# Varying a nanobody against a TfoX C-terminal domain-containing protein

The starting design is a 121-residue nanobody that rests all three CDR loops against a largely helical surface of its target, a TfoX C-terminal domain-containing protein.

Target sequence: MGELCKLHNIGNKLETQLNEVGIETVEQLKRIGSKQAWLDIKAIDNSACINRLCAIEGAIQGIRWHSLSNEIKSELREFYNTVK

Starting nanobody: QVQLQESGGGLVQPGSSLRLSCAASGFFFEYALMAWVRQAPGKGPEWVSSINGYNGETWYATSVKGRFSISRDNPSKTLYLQMNSLRPEDSAVYYCANANAKSEDTSYKYRGQGTQVTVSS

Predicted starting complex, target first:
Amino acid sequence: MGELCKLHNIGNKLETQLNEVGIETVEQLKRIGSKQAWLDIKAIDNSACINRLCAIEGAIQGIRWHSLSNEIKSELREFYNTVK
Amino acid sequence: QVQLQESGGGLVQPGSSLRLSCAASGFFFEYALMAWVRQAPGKGPEWVSSINGYNGETWYATSVKGRFSISRDNPSKTLYLQMNSLRPEDSAVYYCANANAKSEDTSYKYRGQGTQVTVSS
Repeated sequence: MGELCKLHNIGNKLETQLNEVGIETVEQLKRIGSKQAWLDIKAIDNSACINRLCAIEGAIQGIRWHSLSNEIKSELREFYNTVK
Repeated sequence: QVQLQESGGGLVQPGSSLRLSCAASGFFFEYALMAWVRQAPGKGPEWVSSINGYNGETWYATSVKGRFSISRDNPSKTLYLQMNSLRPEDSAVYYCANANAKSEDTSYKYRGQGTQVTVSS
């Protein structure tokens, strides 16, 4: 029940994983960004999927991840395919 | 293997400029929060500056703001610190680090071996 669960898209499991990699506040999450945060989670949970990446990006922007622009979704897909 | 290699330090007079470089490999540098940290003899580590991979936003310690400039070149996986108007109190070993998201000045995931900067008349 931390600060991050109050954001869009971030439930208990995702918040737990963010906390495990040292991200506990909204300011920290915005500083590190969705891509590095997701990479940190991937290192401790190899099953991390693109939906989790989109969830984090939406949370940073203050919107539901379905509302991310097509441009942003495409950028995240390219990143995901490069690093998965 | 994560590798961070700092260079560009040296012995200079007060008021001089130096540019530090950090060559990075073994991780996705372009997305990483990167930092410069310095450590003077007999003191603990002091955070100097950070730059994120998200939007290139930068942060500076009050003691260096206006004199130092952090930058990165993602294609070459290189982090830079331009140090102007150097003072004797800037003397330290400067480390490049892959910054941890935890509060200020916590342990870093990775850091290099450092490059010595000595500012002396």

Numbering is sequential along each chain and follows no antibody scheme. In CDR1, Phe28 lies against target Leu39 and Val83, Tyr31 against target Lys35, Leu39 and Phe79, and Leu33 against target Arg31. In CDR2, Asn52 hydrogen-bonds to that arginine's backbone, Trp59 leans on the same residue, and Tyr54 meets target Gly33, Glu57 and Ile60, with a hydrogen bond to the glutamate. In CDR3, Ala101 touches target Ile32, and Lys109 forms a salt bridge with target Asp40.

All structures and outcomes here are computed, and none has been tested by experiment.

## Round 1: F28Y

Can I order F28Y without worrying about losing binding?

Yes, binding is predicted to improve, and the variant becomes the running best. Tyrosine at this CDR1 position covers target Leu39 and Val83 as phenylalanine does, keeping an aromatic ring on a hydrophobic patch. The added hydroxyl has no evident partner, so these contacts do not explain the gain.

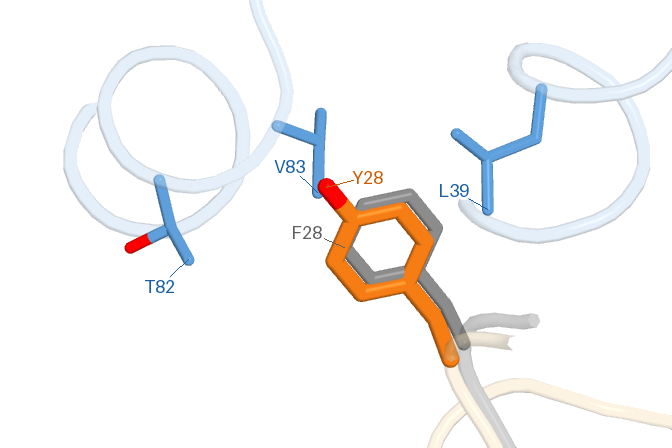
F28Y beside target Leu39, Thr82 and Val83, with the old side chain gray, the new one orange and target residues blue. Each close-up shows one of several predicted models, with close polar atoms joined by dashes; a bond that most other predictions lack is treated as absent in the text.

## Round 2: L33M

In the computational model, does L33M tighten or loosen the complex?

It loosens the modelled complex greatly, so leucine stays. Leu33 in CDR1 rests against target Arg31, whereas methionine only grazes target Gln36. A salt bridge between binder Lys102 and target Glu24, present in the running best, also disappears. The more flexible side chain may fail to settle against the arginine in this design.

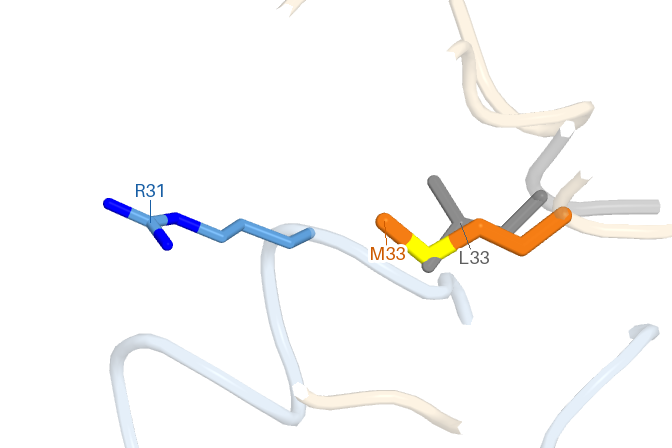
L33M beside target Arg31.

## Round 3: Y28I

Is Y28I harmful or helpful?

Harmful, according to the prediction, and Tyr28 is kept. Isoleucine still reaches target Leu39 and Val83, but the bridge from binder Lys102 to target Glu24 is lost. Hydrophobic character alone seems insufficient here, perhaps because a short, branched chain covers the patch less well than a flat ring.

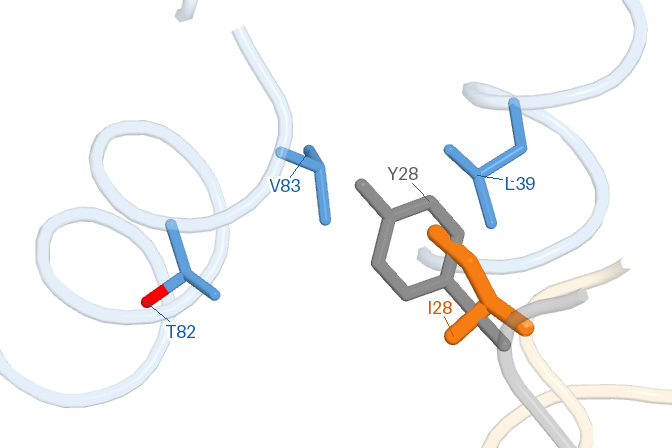
Y28I with target Leu39, Thr82 and Val83.

## Round 4: Y28T

Which is expected to bind more tightly, the Y28T variant or the running best?

The running best, by a wide margin. With threonine, the nanobody cannot be placed reliably on the target, so its contacts are unknown. A small, partly polar side chain is probably a poor substitute for the ring that spans target Leu39 and Val83.

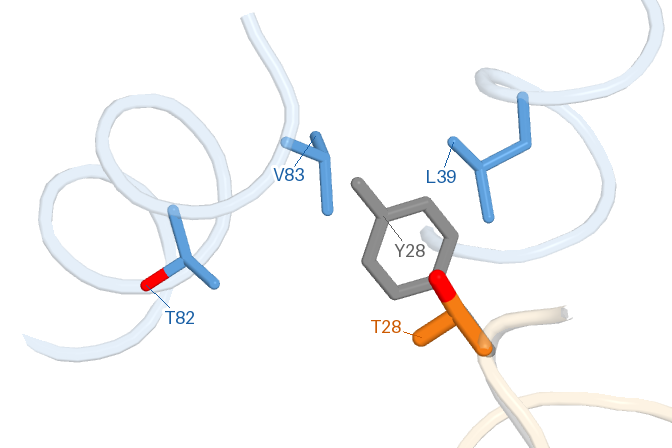
Y28T laid onto the earlier design's pose, near target Leu39, Thr82 and Val83.

## Round 5: Y28P

Does the Y28P variant bind the target less well than the running best?

Yes, far less well in the prediction, so it is set aside. Proline keeps tyrosine's contact with target Leu39 but gives up Val83, and binder Lys102 again parts from target Glu24. Besides having a short reach, proline restricts the backbone, which may distort CDR1.

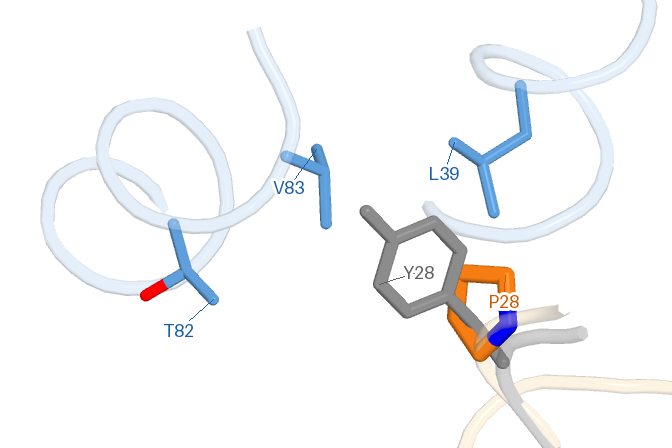
Y28P next to target Leu39, Thr82 and Val83.

## Round 6: N52Q

What verdict would you give N52Q for binding the target?

Unfavourable; predicted binding falls sharply, and Asn52 stays. This CDR2 asparagine hydrogen-bonds to the backbone of target Arg31, while the glutamine variant has no trustworthy placement. Glutamine carries the same amide one carbon farther out, which suggests that the bond depends on exact reach.

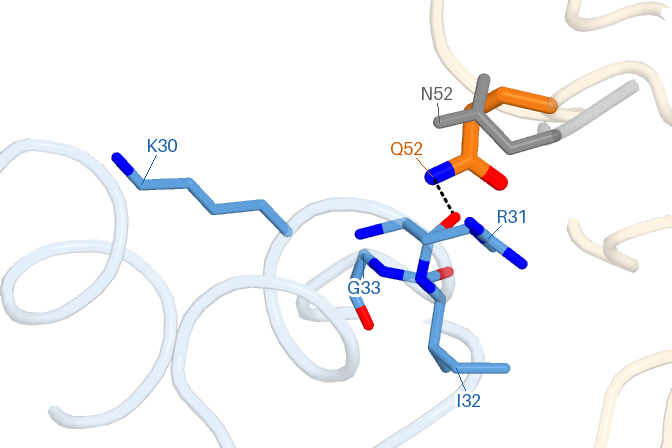
N52Q alongside target Lys30, Arg31, Ile32 and Gly33.

## Round 7: S103I

Can I order S103I and expect to keep binding?

No, binding is predicted to drop, and the change is not kept. Ser103 in CDR3 only brushes target Arg31, and isoleucine makes fuller contact with it. Elsewhere, however, binder Leu33 loses target Arg31, binder Tyr54 loses target Ile60, and binder Ala101 loses target Ile32. Those losses appear to outweigh the local gain.

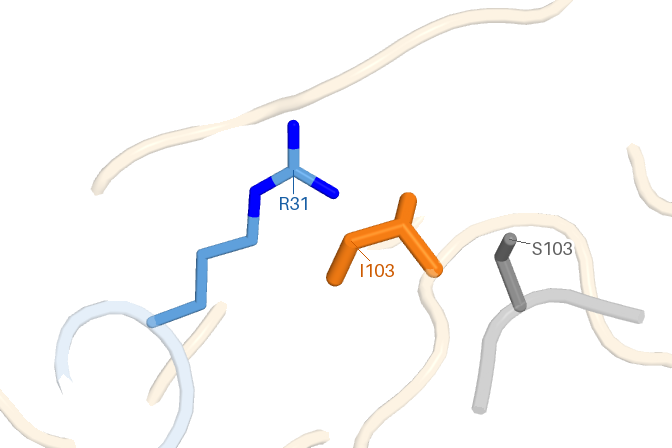
S103I beside target Arg31.

## Round 8: Y54F

Does Y54F tighten or loosen the modelled complex?

It loosens the modelled complex, so the running best stands. Without its hydroxyl, this CDR2 ring cannot hydrogen-bond to target Glu57. It leaves target Glu57 and Ile60 and lies against Ile32 and Gly33. A new backbone hydrogen bond from binder Ala32 to target Gln36 apparently does not make up for losing the polar tip.

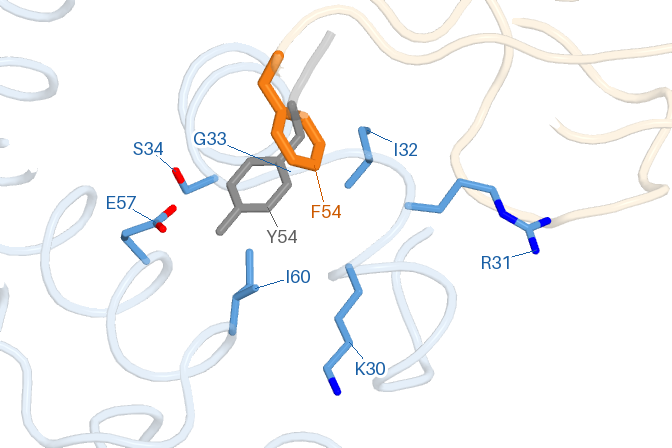
Y54F among target residues including Ile32, Gly33, Glu57 and Ile60.

## Round 9: S103L

Is S103L harmful or helpful?

Helpful, the prediction says, and it joins F28Y in the running best. Leucine turns serine's glancing touch on target Arg31 into close contact, and binder Ala101 gains target Gln28. Binder Tyr54 leaves target Glu57 and Ile60 and hydrogen-bonds to the backbone of target Lys30 instead.

Isoleucine also reaches the arginine, so shape is the likely difference. Leucine branches farther from the backbone and may fit along the arginine's hydrocarbon stem without dislodging binder Leu33 and Ala101.

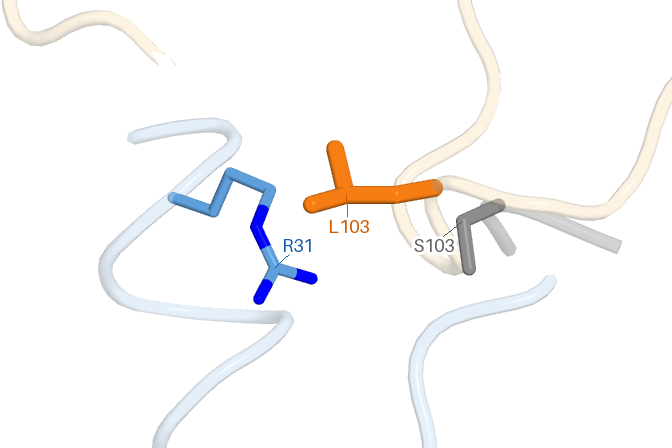
S103L next to target Arg31.

## Round 10: L33M

With Leu103 in place, which binds more tightly, the L33M variant or the running best?

Neither; their predicted binding is about equal, and Leu33 is retained. Methionine now keeps leucine's contact with target Arg31 and also meets target Ile32. The same change is very costly in round 2, and the two backgrounds differ only by S103L, so Leu103 may steady this region enough to accommodate it.

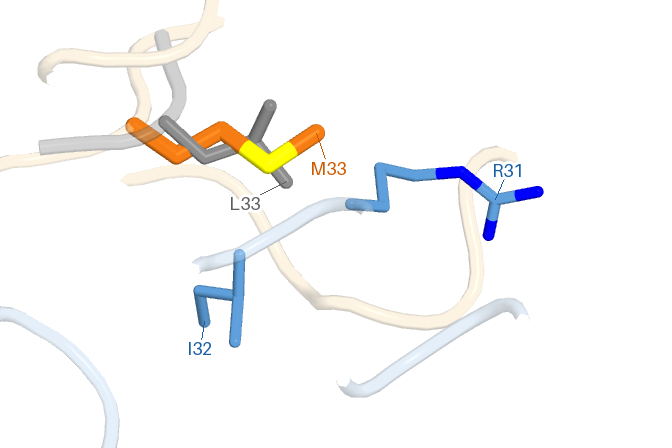
L33M with target Arg31 and Ile32.

## Round 11: N52T

Does the N52T variant bind less well than the running best?

Yes, its computed binding is much weaker, and asparagine remains. Threonine sits against target Arg31 but lacks the hydrogen bond to its backbone. With both a longer and a shorter polar residue faring badly, the position seems to need asparagine's particular geometry.

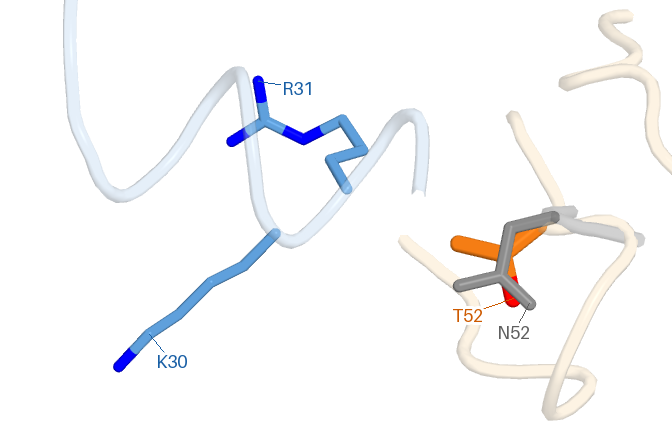
N52T near target Lys30 and Arg31.

## Round 12: Y28E

What is the verdict on Y28E?

Unfavourable; predicted binding goes far down, and Tyr28 stays. The variant finds no dependable position on the target. Glutamate would put a charge where the ring covers target Leu39 and Val83, and those nonpolar side chains probably offer nothing to repay the cost of stripping away its water.

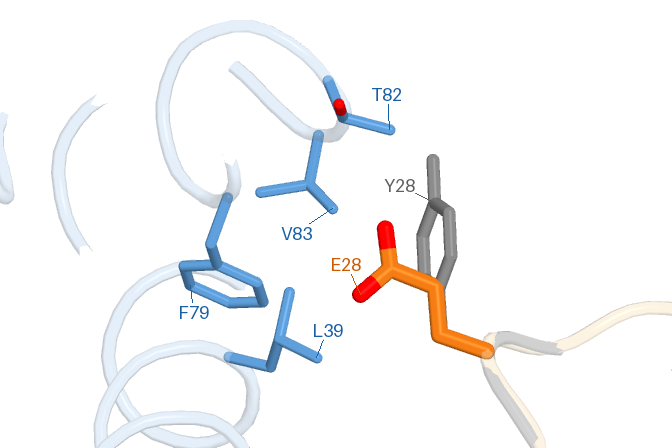
Y28E laid onto the earlier design's pose, with target Leu39, Phe79, Thr82 and Val83.

## Round 13: A101Y

Can I order A101Y without putting binding at risk?

No, binding is expected to drop steeply, so alanine is kept. Ala101 in CDR3 nestles against target Gln28 and Ile32 and makes a backbone hydrogen bond to target Arg31. The tyrosine variant's placement is too uncertain to read, but a large ring plausibly cannot fit where the loop comes so close.

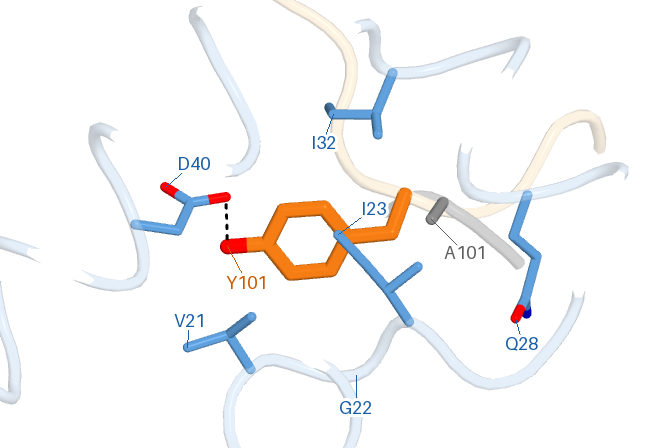
A101Y among target residues including Ile23, Gln28, Ile32 and Asp40.

## Round 14: A101S

In the model, does A101S tighten or loosen the complex?

It loosens the modelled complex considerably and is not carried forward. Serine keeps target Ile32 but trades alanine's contacts with target Gln28 and Arg31 for contact with Ile23 and hydrogen bonding to Asp40. The nanobody shifts: its Tyr28 moves from target Leu39 and Val83 to Thr82, and its Tyr31 leaves target Lys35 while gaining Thr82 and Val83. Satisfying the new hydroxyl may come at the price of CDR1's fit.

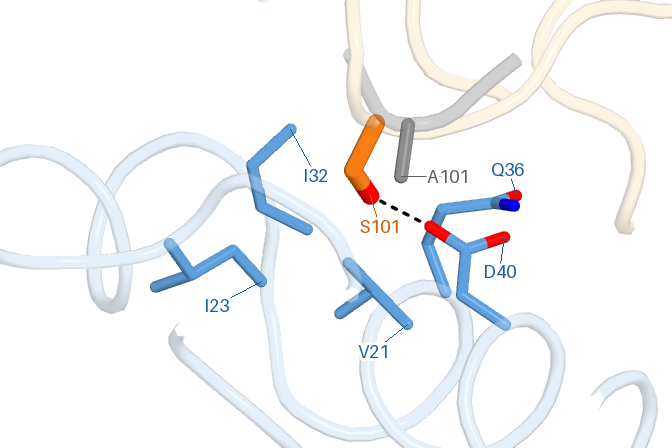
A101S with the old binder laid onto the new pose, near target Ile23, Ile32, Gln36 and Asp40.

## Round 15: Y54R

Is Y54R harmful or helpful?

Helpful, by the prediction, and it enters the running best. Arginine keeps tyrosine's contact with target Gly33 and replaces the hydrogen bond to the backbone of target Lys30 with a salt bridge to target Glu57. A long, positively charged side chain suits that carboxylate. Together with Y54F, this suggests that the position rewards a tip able to make polar bonds.

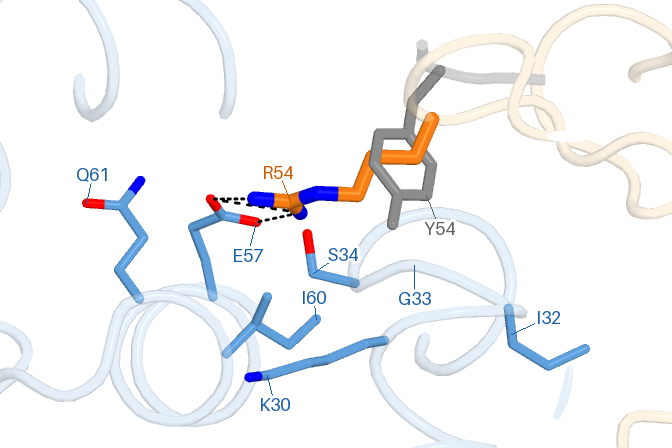
Y54R among target residues including Lys30, Gly33, Glu57 and Ile60.

## Round 16: K102H

Which holds the target more tightly, the K102H variant or the running best?

The running best is predicted to, so Lys102 stays. In this design the CDR3 lysine only skims target Gln28, and histidine makes similarly faint contact with target Gln28 and Arg31. The change removes most of a positive charge, but the contacts do not explain the decline.

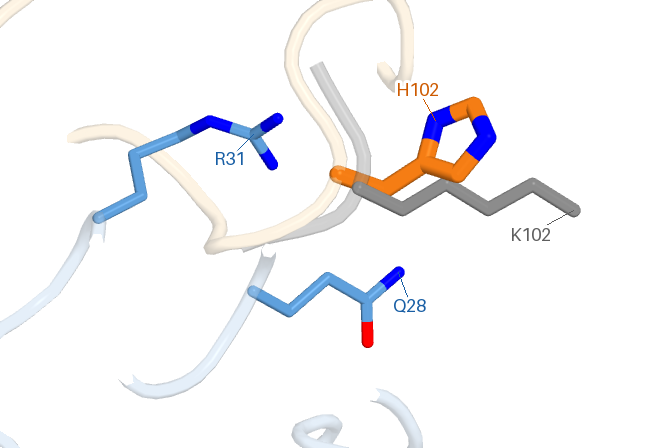
K102H beside target Gln28 and Arg31.

## The resulting design and what the target wants

The best design overall is F28Y+Y54R+S103L. It is predicted to bind far better than the start, and its interface is modelled with confidence.

Final nanobody: QVQLQESGGGLVQPGSSLRLSCAASGFYFEYALMAWVRQAPGKGPEWVSSINGRNGETWYATSVKGRFSISRDNPSKTLYLQMNSLRPEDSAVYYCANANAKLEDTSYKYRGQGTQVTVSS

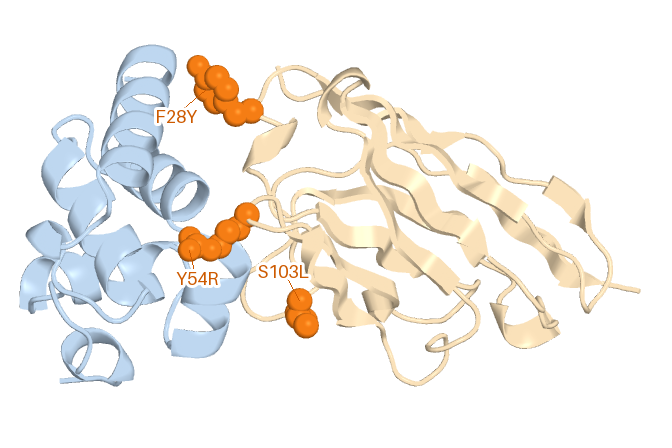
The whole final complex, with the target pale blue, the binder pale orange and the side chains that differ from the start as orange spheres.

The predictions favour aromatic cover for the hydrophobic patch of target Leu39, Phe79 and Val83, supplied by binder Tyr28 and Tyr31. At position 28, tyrosine does better than phenylalanine or isoleucine, and far better than threonine, proline or glutamate.

Around target Arg31 and Ile32, they favour a close, mostly nonpolar fit from binder Leu33, Trp59, Ala101 and Leu103, with Asn52 bonding to the target backbone. Methionine at binder position 33 is tolerated in the design carrying Leu103. Opposite target Glu57, arginine is the preferred choice among those tried at binder position 54. Binder Tyr31 and Trp59 are never varied, so their roles rest on contacts alone.

The predictions argue against altering the reach of binder Asn52, adding bulk or a hydroxyl at 101, stripping the polar tip from 54, or placing histidine at 102 or isoleucine at 103. A new contact seems worth having only when the rest of the interface can accommodate it.